The target was a bacterial Clp ATPase C-terminal domain-containing protein: MLSKDDLEKIVEIQLEHLSKRLREKHINVEFTDNAKKQLMDEGYDPAFGARPLKRTIQQRLENRLAAELLEGKFAPGDSIKIDADGHSFKFEKIN

The starting design was an 84-residue minibinder: MTARERVEQIGREAMIELEVVAHLMEPEDAGKLVRGYADAKSAEDFKRRLEPVDLSPEIKKEAVKFYRRVKRQQREAIRNGAAQ

Co-folded model of the target and the binder:
Amino acid sequence: MLSKDDLEKIVEIQLEHLSKRLREKHINVEFTDNAKKQLMDEGYDPAFGARPLKRTIQQRLENRLAAELLEGKFAPGDSIKIDADGHSFKFEKIN
Amino acid sequence: MTARERVEQIGREAMIELEVVAHLMEPEDAGKLVRGYADAKSAEDFKRRLEPVDLSPEIKKEAVKFYRRVKRQQREAIRNGAAQ
């Protein structure tokens, strides 16, 4: 069984990977504690551990962010705060 | 800045944005999105080029809207320059 601390570390590693990719394209992202908590809740399965986390990040963050970029909500040079409310992830431009 | 320069700037900014989107995708799909955008003659042509690509319907819809918006902005830049 993964501990809460172990799962949190895995989430932070995966989010740093995403952050680095976005910085290469001049987009900075910040994740709130609520967003990390929701990723831990959704990305953990009692049968599979943290294996679903990469797909959860792809579906909930990467695909959503791609659509919002195309929609025009964000652009290169922006800083984005990623939050969650227990139902969905929220993307908000800061700076 | 001239109308021509504004049109070119709008085009460059759009391509930079599209490359960020492509960076979030699998390389094969990213390539098809970028090439489709670059080769398209119209938004309808772009939509047709995207139809066989394995992308979510949401991303395809937003990509076509993006294409239309960029072309509209470029047309507006030409119109505003001509008015001067």

The site was mostly helical, with a hydrophobic patch of target L22, L65, A66, L69 and L70, bordered by P76 in a loop and by charged residues such as R21, K25 and E71. The binder covered it with helices 1 and 4. Every structure and outcome here reflects a computed prediction of the interface, with nothing measured in a laboratory.

## Variant 1: R69K

Binder R69, on helix 4, hydrogen-bonded to the backbone of target L70. If it became lysine, binding was predicted to be poorer than for the starting design. No reliable pose emerged, but lysine keeps the charge, so arginine's reach and hydrogen-bonding geometry may be what mattered.

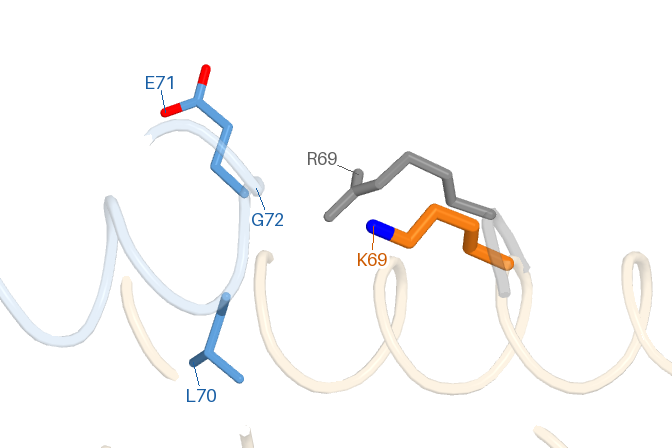
R69K is shown beside target L70, E71 and G72, with the old side chain gray, the new one orange and target residues blue. These views use one predicted model apiece and draw its polar contacts as dashes; the text follows the consensus of the predictions, so the two can differ.

## Variant 2: I16F+A63I

Binder I16, on helix 1, rested against target P76, while A63, on helix 4, grazed target L70. With I16F+A63I in place, predicted binding was far weaker than for the working design. The new contacts were uncertain. Both mutations add bulk, and either could have crowded the interface.

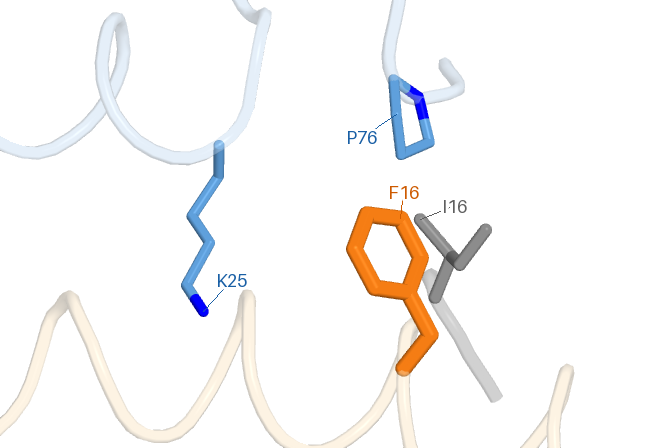
I16F is shown near target K25 and P76.

## Variant 3: V21I

Binder V21, on helix 1, sat among target A66, L69 and L70. The V21I mutant had diminished predicted binding. It could not be placed reliably; perhaps valine already filled this space, leaving no room for another carbon.

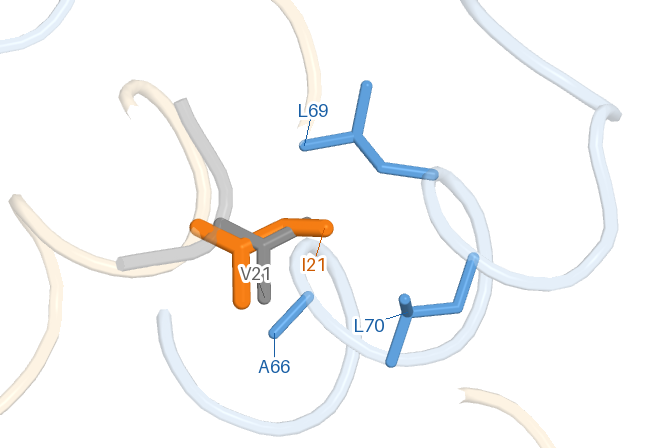
V21I is shown with target A66, L69 and L70.

## Variant 4: I16V+F66V

Binder I16 touched target P76, and F66, on helix 4, lay against target L70. Computed binding after I16V+F66V was far worse than that of the working design. The pose was unresolved. Trimming both side chains probably cost hydrophobic contact, though their shares cannot be separated.

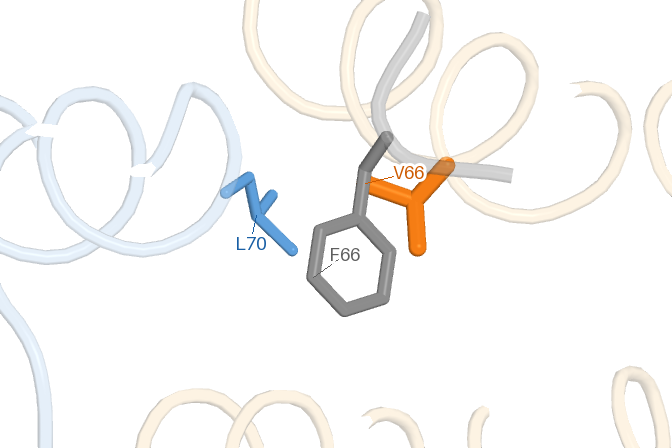
F66V is shown beside target L70.

## Variant 5: E17K+L18K

On binder helix 1, E17 leaned on target L69 and P76, and L18 only brushed target L70. If both became lysine, binding was expected to be much poorer. There was no trustworthy structure to inspect, but two new positive charges may sit badly beside such a nonpolar surface.

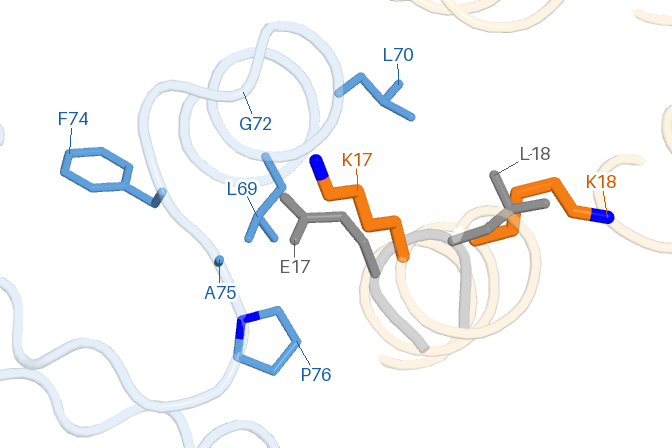
E17K+L18K is shown with target residues including L69, L70 and P76.

## Variant 6: L24N+E58Y

Binder L24, on helix 1, nestled against target L22, L65 and A66. E58, on helix 4, formed a salt bridge with target R64 and touched A67. With L24N+E58Y in place, modelled binding was far weaker, and the pose was uncertain. A polar amide in the hydrophobic patch, removal of the bridging carboxylate, or both could account for this.

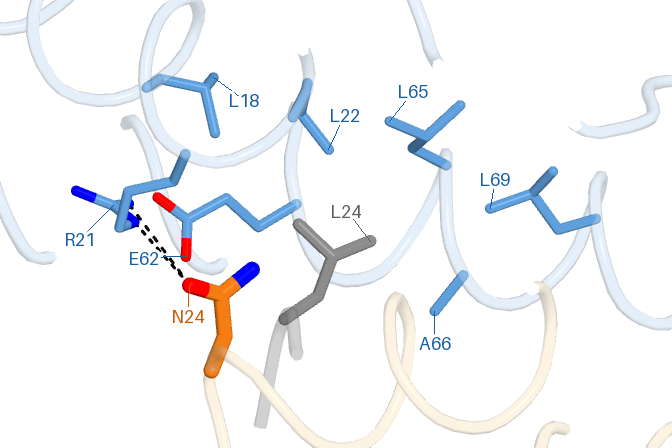
L24N is shown among target residues including L22, L65 and A66.

## Variant 7: I59L

Binder I59, on helix 4, made glancing contact with target N63, A66 and L70. In the I59L mutant, predicted binding was about the same, and the mutation was not kept. Leucine settled against target A66 and A67 while binder E58 lost its contact with A67, which suggests an even trade.

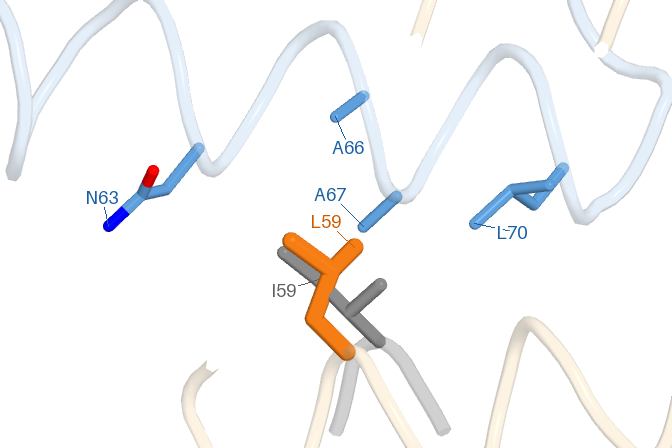
I59L is shown with target N63, A66, A67 and L70.

## Variant 8: L24H

Here binder L24, against target L22, L65 and A66, was changed alone. Predicted binding after L24H was far worse than that of the working design. No dependable pose was found. A flat, polar imidazole is probably a poor substitute for leucine among aliphatic side chains.

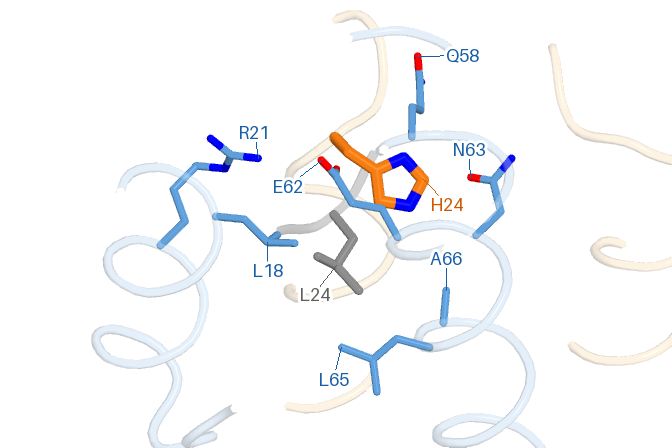
L24H is shown with target residues including E62, L65 and A66.

## Variant 9: L24K

The same binder leucine on the hydrophobic patch became lysine. With this mutation, binding was predicted to be much poorer. The contacts could not be assigned, but the cost of burying a charge probably outweighed any attraction to nearby target E62.

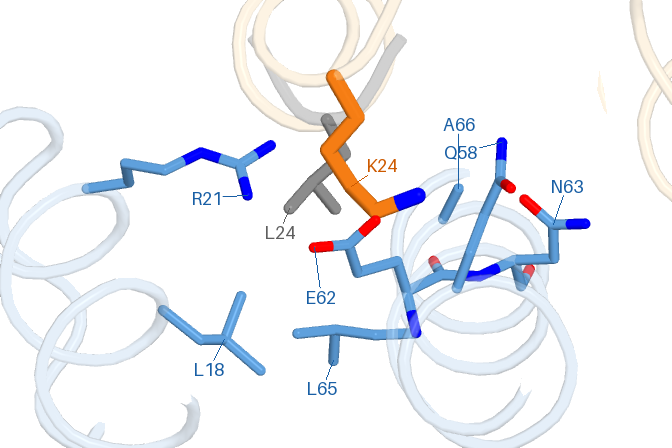
L24K is overlaid on the earlier design's pose, near target R21, E62, L65 and A66.

## Variant 10: E17T

Binder E17 lay against target L69 and P76 without forming a salt bridge. With E17T in place, predicted binding was stronger, and this became the working design. Threonine only skimmed those two residues, so the contacts do not explain the gain. A compact, neutral side chain may be easier to accommodate beside nonpolar groups.

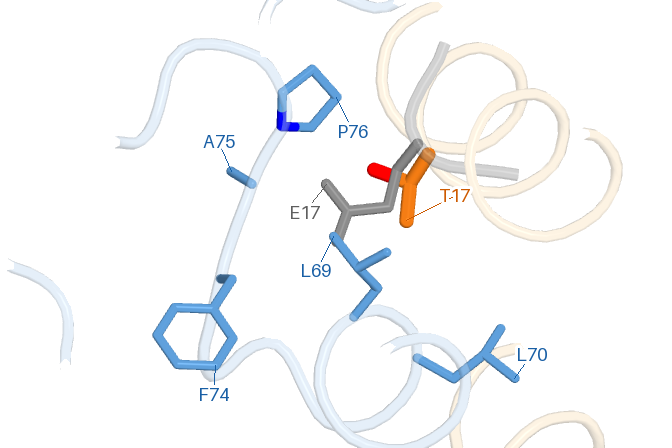
E17T is shown with target residues including L69, F74 and P76.

## Variant 11: V20A

In the working design, binder V20 on helix 1 touched target K25 and P76. The V20A mutant showed enhanced predicted binding and was carried forward. Alanine kept only the K25 contact, and binder H23 lost its hydrogen bond to the backbone of target R21. Those losses do not account for an improvement; alanine's greater helix propensity might.

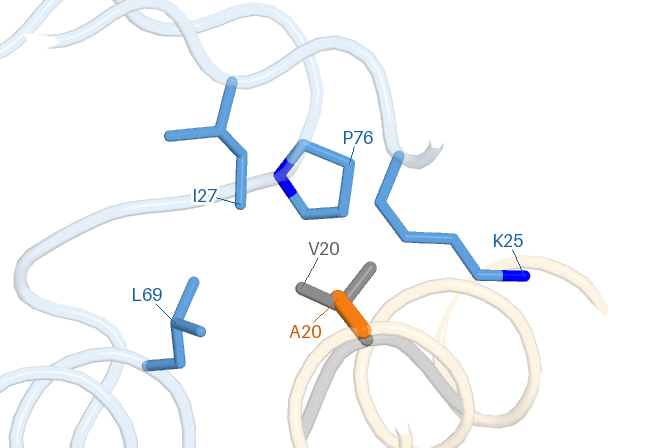
V20A is shown with target K25, I27, L69 and P76.

## Variant 12: T17N+A63E

Binder T17 now rested on target L69, while A63 remained at the edge of target L70. Modelled binding after T17N+A63E was far worse than that of the working design, with no clear pose. Losing threonine's methyl group or placing a carboxylate beside a leucine could each have contributed.

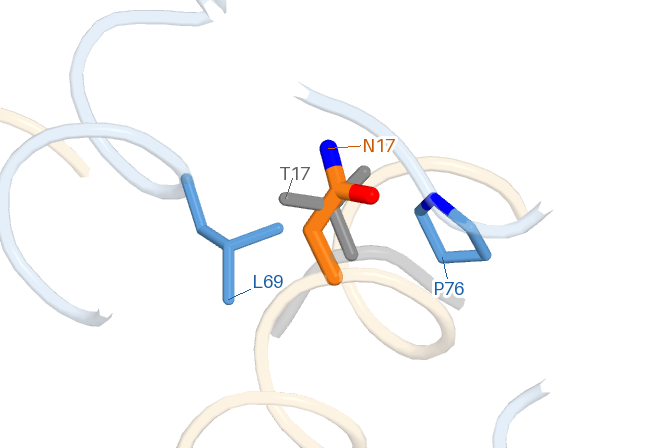
T17N is shown beside target L69 and P76.

## Variant 13: T17S

This mutation removed just the methyl group from binder T17, which contacted target L69. With serine there, binding was expected to be poorer. S17 lost that contact and only brushed target P76, and binder E58 came away from target A67. The methyl therefore seems to supply useful nonpolar contact.

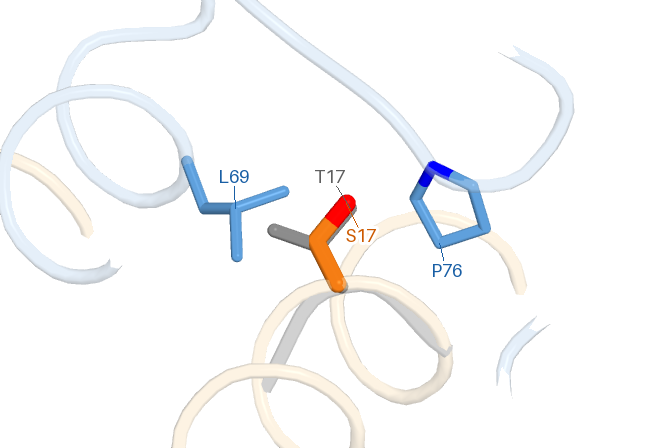
T17S is shown beside target L69 and P76.

## Variant 14: H23A+S56P

Binder H23, on helix 1, lay against target R21 and K25, with hydrogen bonds to E24 and, through its own backbone, to R21. Binder S56, in a loop, had no consistent partner. With H23A+S56P in place, computed binding was stronger, and both mutations joined the working design.

A23 kept the backbone bond and the K25 contact, P56 met target N63, and binder A63 closed onto target L70. Binder E58 and I59 lost contact with target A67 and A66, respectively. Proline may have stiffened the loop, or alanine steadied the helix, but neither was tested alone.

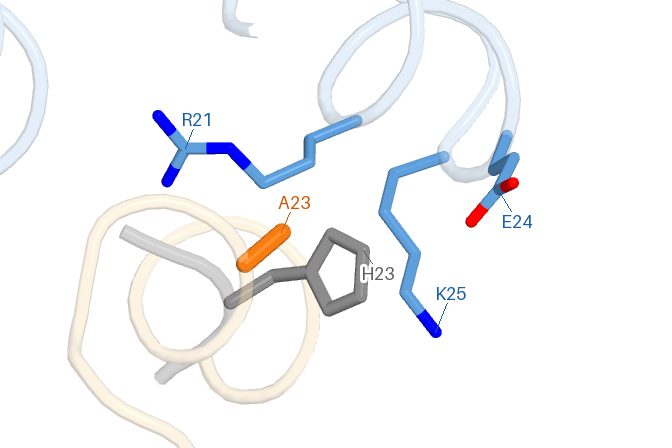
H23A is shown with target R21, E24 and K25.

## Variant 15: L24I

Binder L24 now touched target L22, E62, L65 and A66. In the L24I mutant, predicted binding was diminished. Isoleucine kept those partners and added target L18, and binder E26 gained a salt bridge to target K54, but binder T17 lost target L69. The contacts give no clear explanation; branching nearer the backbone may have shifted how helix 1 sat.

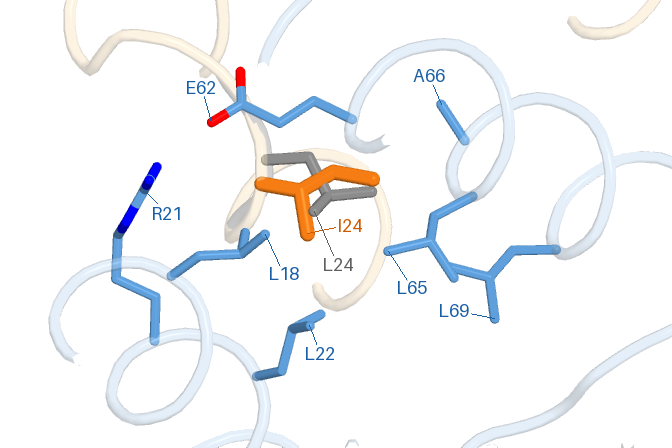
L24I is shown among target residues including L18, L22, L65 and A66.

## Variant 16: I16V+A63Y

Binder I16 contacted target P76, and binder A63 contacted target L70. Predicted binding after I16V+A63Y was far worse than that of the working design. Both new residues kept their partners, but binder T17 lost target L69, and binder E62 lost target L70 and E71. Tyrosine may have wedged the surfaces apart, although a cost from valine cannot be excluded.

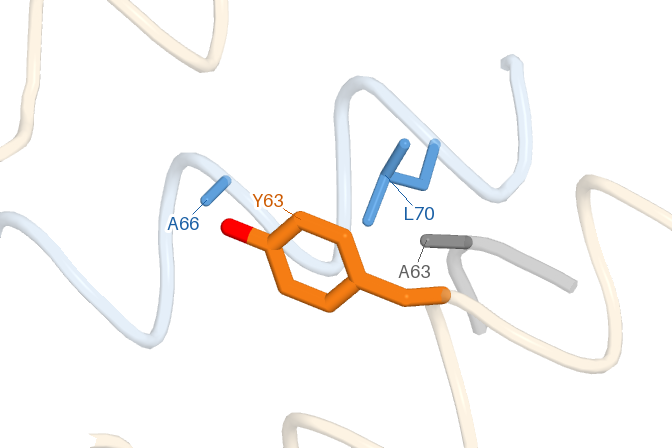
A63Y is shown beside target A66 and L70.

## The final design and what the target favors

Variant 14, carrying E17T+V20A+H23A+S56P, ranked best, with predicted binding far better than at the start: MTARERVEQIGREAMITLEAVAALMEPEDAGKLVRGYADAKSAEDFKRRLEPVDLPPEIKKEAVKFYRRVKRQQREAIRNGAAQ

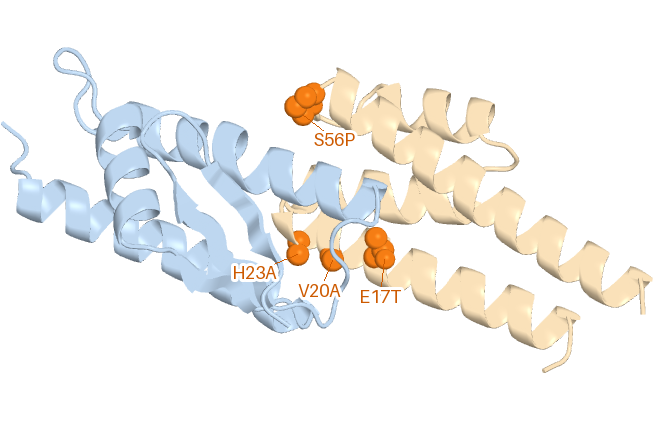
The final complex is shown with the target pale blue, the binder pale orange and side chains that differ from the start as orange spheres.

The predictions favored a closely fitted hydrophobic center on binder helix 1: leucine at 24 against target L22, L65 and A66, and valine at 21 against target A66, L69 and L70. Even isoleucine did worse at either position, and polar or charged residues at 24 are especially worth avoiding. Around this center, the binder did best with threonine at 17, beside target L69, and alanine at 20. On helix 4, arginine at 69 reached the backbone of target L70 and was preferred to lysine, while position 59 accepted isoleucine or leucine.

The remaining preferences rest on paired mutations and are less certain. The predictions favored keeping binder I16 against target P76 and binder F66 against target L70, and pairing alanine at 23 with proline at 56. They argued against lysines at binder 17 and 18 together, and for keeping position 63 small and uncharged.